Fitting a minibinder to a Leptospira STAS/SEC14 domain

How does a small helical protein grip a surface that is partly oily and partly polar? The site considered here, on a STAS/SEC14 domain-containing protein from Leptospira, posed that problem. Its helices and loops mixed aromatic and aliphatic side chains with hydroxyls, amides and a carboxylate, and a polar group pays for losing its water unless it finds another partner.

The target sequence was: MNFKQEWILHKDKQIRFIDYRNLNEEEMIERLRASMSDYQTVTTKILCLVDYSNSFISSKYFNILLSEGAAEIRKEKIEKTALIGLNLAKLAYLDIYKTLTHDQRIRVFERKEEALDWLAE

The starting design, a minibinder of 79 residues, was: HTKAELEAMFKDHLRRAKKLIGKIKKLIAEADEIKADPEVEKENPEKIKEIKEEEQKYAGQAMAIPAKLAPVEEELAAL

Co-folded model of the target and the binder:
Amino acid sequence: MNFKQEWILHKDKQIRFIDYRNLNEEEMIERLRASMSDYQTVTTKILCLVDYSNSFISSKYFNILLSEGAAEIRKEKIEKTALIGLNLAKLAYLDIYKTLTHDQRIRVFERKEEALDWLAE
Amino acid sequence: HTKAELEAMFKDHLRRAKKLIGKIKKLIAEADEIKADPEVEKENPEKIKEIKEEEQKYAGQAMAIPAKLAPVEEELAAL
């Protein structure tokens, strides 16, 4: 299935938007893999906004996200990541992810506008 | 389950996840301390391996807990 890369223009910055809203497990994994494939074309580090609202983060999704090659690619290709739509379960996954990968360039926001502003700083 | 029971279950799972994360962070710090001194690292090659194996054990346990949190959080939202 074709997942089209979405970009938001905010304060003259191009922000990659990865929209997980209302996705089930299979859709989450498919979109994760599509985003990893798209990183292959990145030549300058990008700014990412990820919306996890009403999504299902499974152990399977998380294992793919945490895989050694994937985490390294994200560190190479992404300057900063802002996350919105995290409930307590998703925050627990994030804490584990940051601990295991040492990736400190990830921040959580309650509001999309706050996330966009931080990304554009 | 009642709302109170679900909240207690949620807090218990979250507490256990944080405890495991703390253990992982301690192991990472121990390994970093060894790596900070190349002579110590060279003299203790098995120590790094042992730390990584224990770290992977706790990581596996920690990764299982969010899957337990998700259904409890879902039931709470339905109330």

All the structures and changes in binding described here came from computation, and none was measured. Each trial mutated the best design so far, which we will call the baseline. The starting design could not be placed reliably on the target, so its residues had no contacts to assign.

The first trial made I21H/I28T, exchanging two isoleucines in binder helix 1 for more polar residues. It ranked lower than the baseline. The variant had no dependable position on the target either, so contacts could not explain the drop.

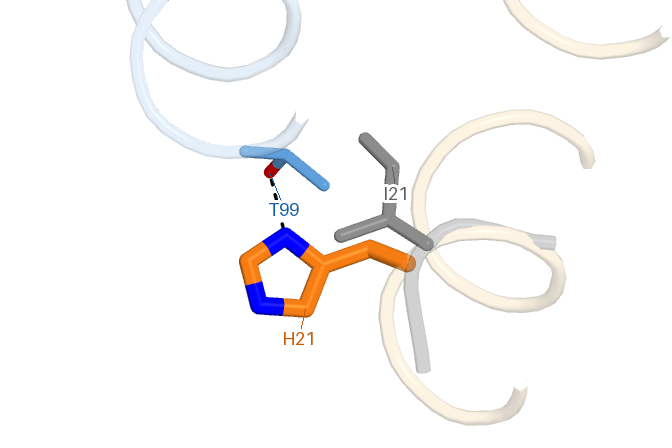
Binder mutation I21H is shown near target T99, with the old binder laid onto the new pose, the old side chain gray, the new one orange and the target blue. Only one of the repeated predictions is pictured each time, with dashes for its possible hydrogen bonds; some don't hold up in repeat predictions, and the text doesn't count them.

Trial 2 tested E73L, replacing a glutamate in binder helix 3 with a hydrocarbon side chain. Predicted binding was weaker. The placement stayed uncertain, leaving no structural account of what the carboxylate had offered.

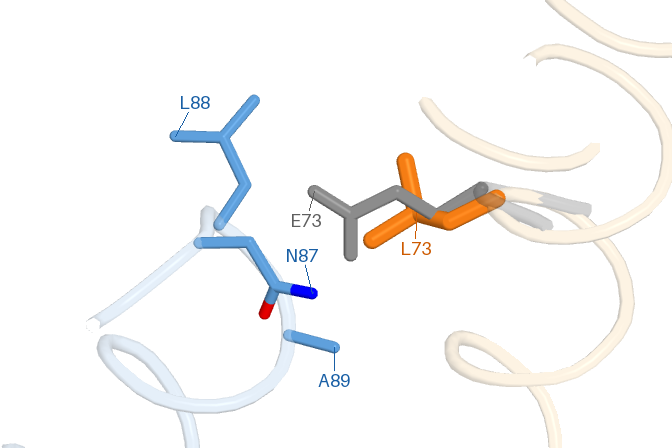
Binder mutation E73L is shown with target N87, L88 and A89.

Trial 3 combined I24T/M63I, in binder helices 1 and 3. The ranking was about level, and the starting design remained the baseline. There were now contacts to inspect, however: binder I63 rested against target S59 and F62, while binder T24 grazed target L100. The mutations might each have been neutral, or might have cancelled out.

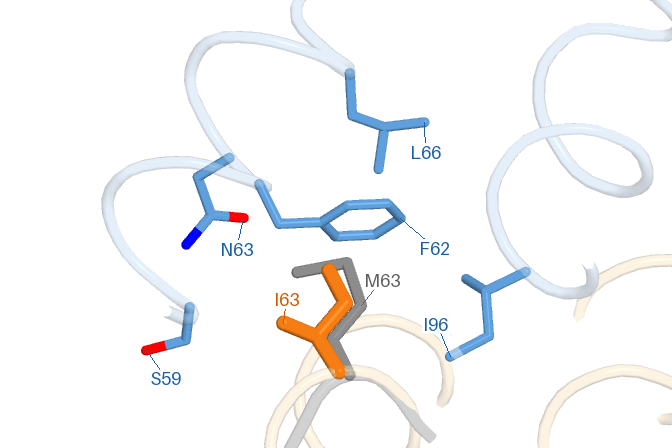
Binder mutation M63I appears among target S59, F62, N63, L66 and I96.

In trial 4, I28V/E55N shortened one binder side chain and removed the charge from another. This pair ranked below the baseline. Without a trustworthy model of the complex, the cause remained open.

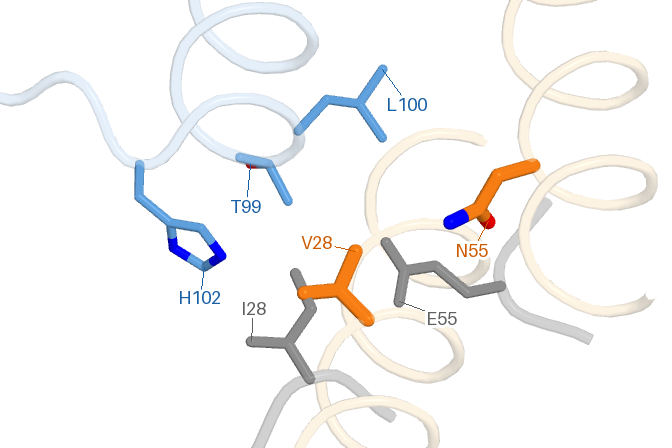
Binder mutations I28V/E55N are drawn with target T99, L100 and H102.

Trial 5, A62F/E73V, made binder helix 3 more hydrophobic at two positions. Predicted binding weakened, and no clear docking arrangement emerged. Simply adding oily surface did not seem to be enough.

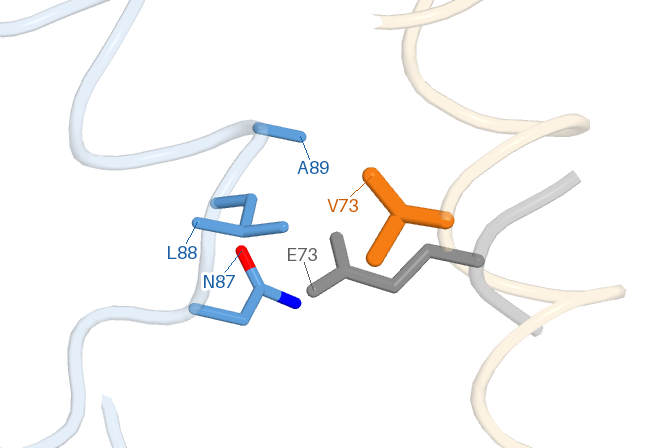
Binder mutation E73V is shown beside target N87, L88 and A89.

Trial 6 brought back the isoleucine at binder position 63 with a different companion, M63I/A70G. The design ranked far higher and became the baseline. It now had a defined pose, with binder I63 against target L66 and L100, and binder G70 just brushing target F56 and Y93.

Isoleucine is less flexible than methionine and may have settled more readily against the leucines, while glycine may have left room for the aromatic rings. But M63I had brought no gain alongside I24T, and neither mutation was tested alone, so the credit belonged to the pair.

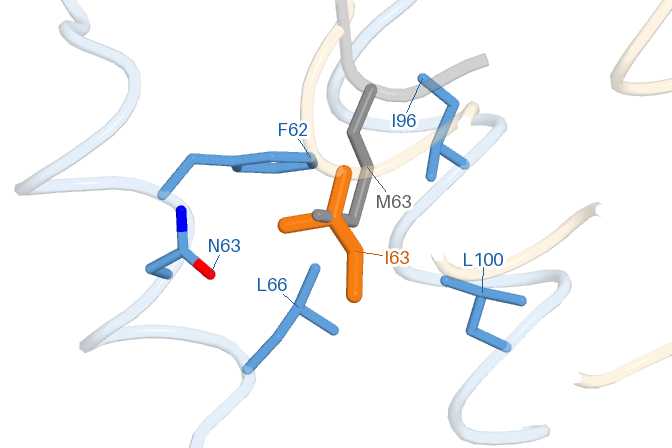
Binder mutation M63I is drawn with target F62, N63, L66, I96 and L100.

Trial 7 applied I21D/G70Y. Binder I21 had lain against target D95 and I96, and binder G70 had lightly touched target F56 and Y93. Predicted binding was far weaker, and the defined pose disappeared. An aspartate could have been repelled by target D95, and a tyrosine could have crowded the target's rings. Either might have sufficed.

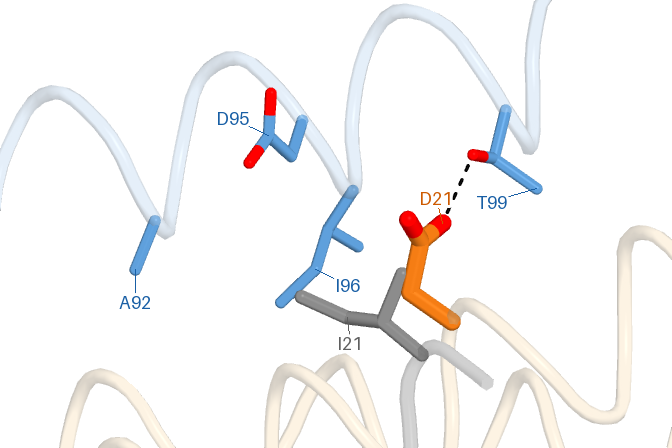
Binder mutation I21D appears with target A92, D95, I96 and T99.

Trial 8 made the single mutation P71A, at a binder proline that only skimmed target F56. It ranked far below the baseline. The alanine kept no consistent contact. Elsewhere, binder I65 lost target I96 and binder P66 lost target S59, while binder I21 gained target T99. So faint an original contact hardly explained so large a loss. More likely, the substitution altered how helix 3 sat on the target.

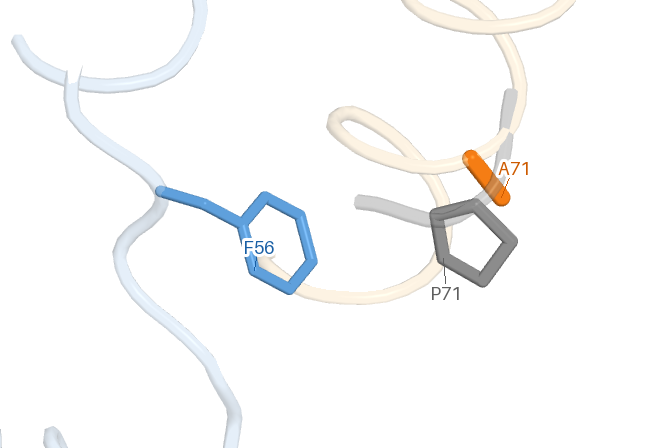
Binder mutation P71A is shown next to target F56.

Next came P66K/E73I, in trial 9. Binder P66 had nestled against target S59, F62 and Y93, and binder E73 had formed a hydrogen bond to target N87. The result was much weaker predicted binding, with no reliable placement. Lysine may have put a long, charged chain into a largely aromatic patch, and an isoleucine side chain could not have kept the hydrogen bond.

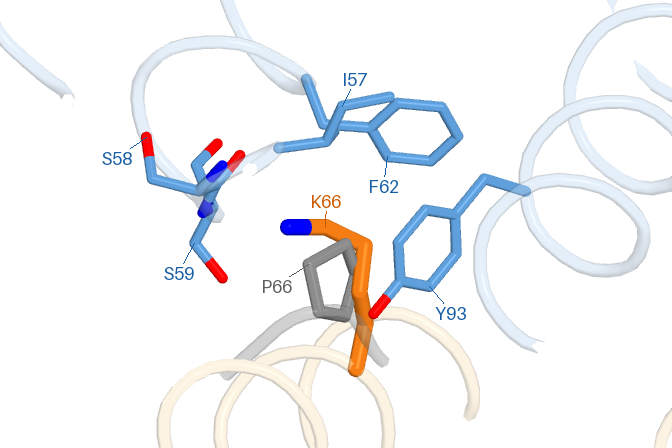
Binder mutation P66K, with the variant laid onto the earlier design's pose, is shown with target I57, S58, S59, F62 and Y93.

Trial 10 tested I21R/A62L. Both original binder residues had touched target I96, and binder I21 had also met target D95. The variant ranked much lower and could no longer be positioned with confidence. Although arginine could in principle pair with aspartate, designs with either charge at binder position 21 had now fared badly, which suggested that hydrophobic packing mattered more there. Leucine may also have been too large for the alanine's space.

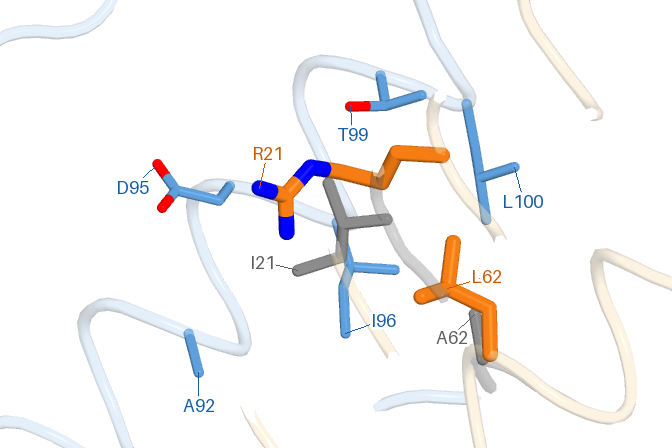
Binder mutations I21R/A62L are drawn with target A92, D95, I96, T99 and L100.

Trial 11 made P66T alone, replacing the binder proline that lay against target S59, F62 and Y93. Predicted binding was stronger, and P66T joined M63I/A70G in the baseline.

The threonine sat against target A92 and Y93, and the interface shifted around it. Binder I63 left target L66 and gained target F62 and I96, and binder L69 reached target A89. Meanwhile, binder F10 lost target A89, and binder I24 lost target L100. Threonine restores the backbone NH that proline lacks, which may have let the helix settle differently. Lysine would have restored it too, so threonine's compact, uncharged side chain may also have mattered, although the lysine had been tested only with E73I.

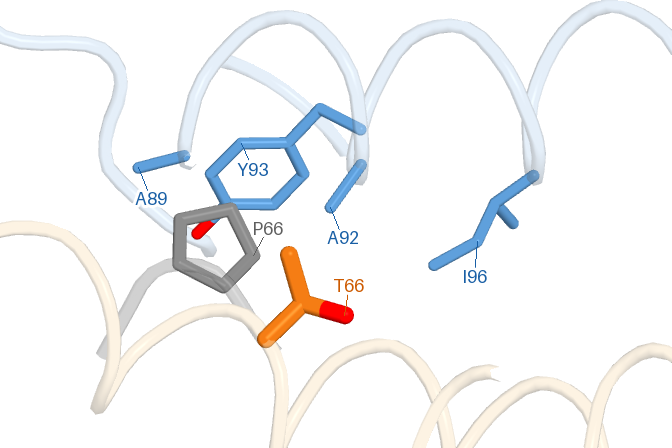
Binder mutation P66T, with the old binder laid onto the new pose, is shown with target A89, A92, Y93 and I96.

In trial 12 the mutations were I24A/I63R. Binder I24 had leaned on target T99, and binder I63 on target S59, F62 and I96. The ranking fell steeply, and the model no longer settled on a credible pose. Burying arginine's charge beside phenylalanine and isoleucine was probably costly, and shortening binder I24 may have removed packing as well.

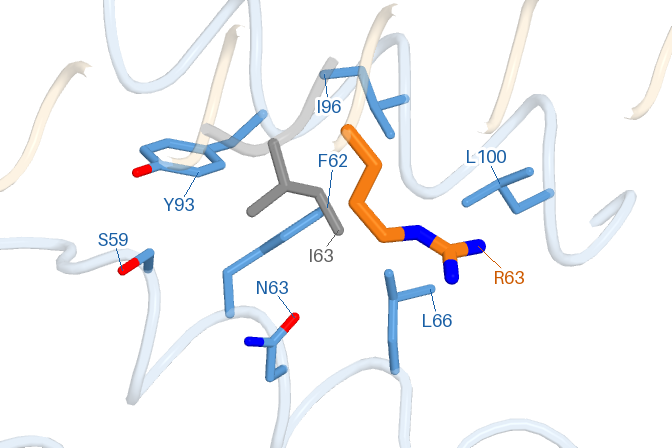
Binder mutation I63R appears among target residues including S59, F62, L66 and I96.

Trial 13 introduced I28N/E55F, where binder I28 had contacted target T99 and H102, and binder E55 had contacted target L100. Predicted binding came out far weaker. Yet binder N28 still touched target H102 and made a hydrogen bond to the backbone of target T99, and binder F55 still met target L100. Binder I24 and P71 even gained packing against target L100 and F56, respectively. The contacts did not explain this loss, though asparagine's poor helix propensity was one possible contributor.

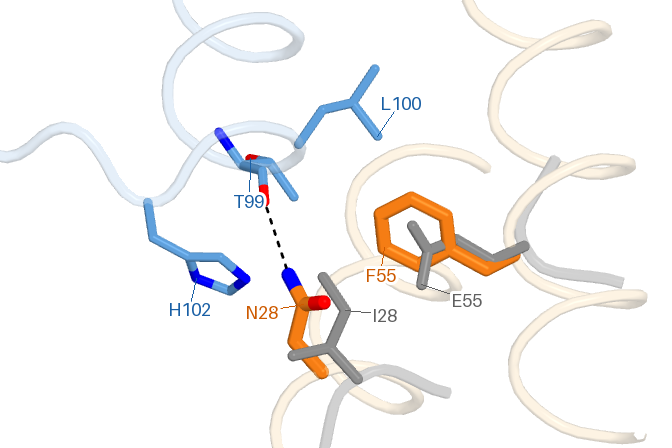
Binder mutations I28N/E55F are shown with target T99, L100 and H102.

Trial 14 made K25Q/E73H. Binder K25 had rested on target T99. Binder E73 had lain against target N87 and L88, with hydrogen bonds to that asparagine and to the backbone of target L88 and A89. This design ranked far lower than the baseline.

Binder Q25 scarcely reached target T99, and binder H73 kept contact with target N87 but none of the hydrogen bonds. A carboxylate suits the exposed backbone NH groups at the start of a helix, so losing it was a likely cause. That fitted the lower ranking of E73L alone, although K25Q may have contributed here.

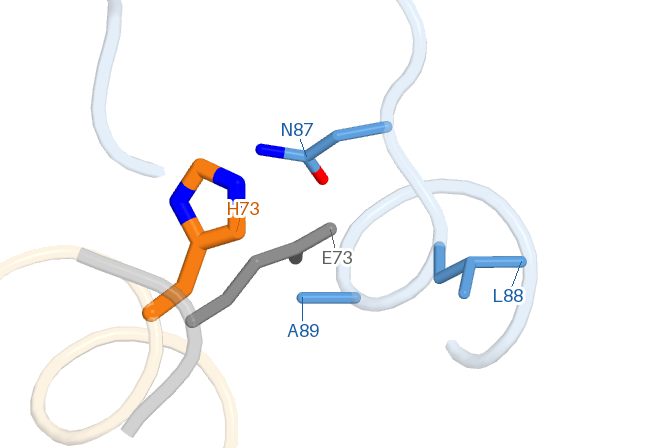
Binder mutation E73H is drawn beside target N87, L88 and A89.

Trial 15, I63V, removed one carbon from the binder side chain that touched target S59, F62 and I96. Predicted binding was essentially unchanged, and the baseline kept isoleucine. Valine reached the same target residues, suggesting that a slightly smaller branched hydrocarbon could do the same job.

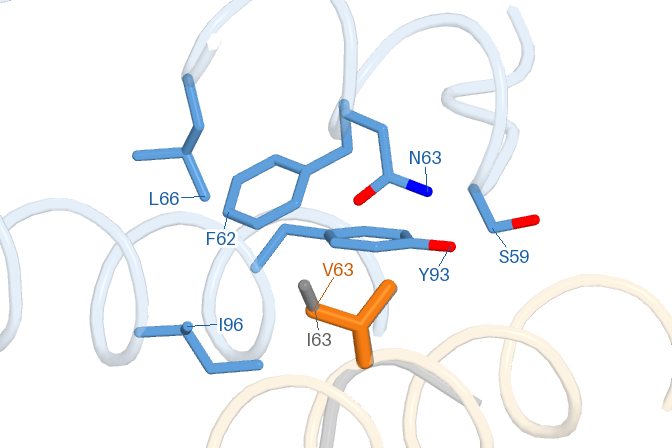
Binder mutation I63V appears with target S59, F62, N63, L66, Y93 and I96.

Trial 16 put two glutamates into binder helix 3, A67E/P71E. Binder A67 had made only glancing contact with target S59 and Y93, and binder P71 had no persistent partner. The variant ranked higher and became the baseline.

Binder E67 lay along target F56, S58 and S59, with hydrogen bonds to both the side chain and the backbone of target S59. Binder E71 and the existing E74 both came against target F56. The longer side chains probably helped by offering methylene groups to the ring and a carboxylate to the serine, though the two mutations were not separated. Proline was evidently dispensable at binder position 71 in this setting, despite the result with alanine.

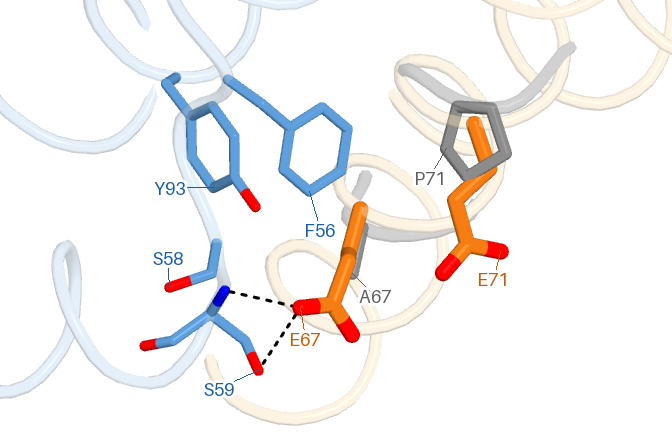
Binder mutations A67E/P71E are shown with target F56, S58, S59 and Y93.

That design, carrying M63I/P66T/A67E/A70G/P71E, was the best overall. It ranked far higher than the start and had a confidently predicted interface.

Its sequence was: HTKAELEAMFKDHLRRAKKLIGKIKKLIAEADEIKADPEVEKENPEKIKEIKEEEQKYAGQAIAITEKLGEVEEELAAL

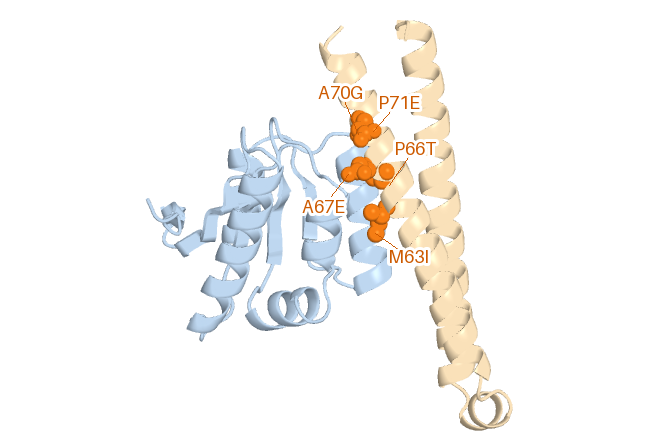
The whole final complex is shown with the target pale blue, the binder pale orange and the side chains that differ from the start as orange spheres.

So what did this target want from a binder? At the center, the predictions favored compact, uncharged side chains: isoleucine or valine at binder position 63 against target F62 and I96, and threonine at binder position 66 against target A92 and Y93. The best design also kept binder A62 and G70 small, and laid binder I21, I24 and I28 along the target stretch from D95 to H102.

Around that center, the predictions favored polar residues with specific partners. Binder E73 made hydrogen bonds at target N87 through A89, binder E67 did so at target S59, and binder K25 formed a salt bridge with target D95. Binder E71 and E74 lay against target F56.

The predictions disfavored replacing binder E73 and putting alanine at binder position 71. On the less certain evidence of paired mutations, they also argued against charge at binder positions 21, 63 and 66, bulk at 62 and 70, and smaller or more polar residues at 28.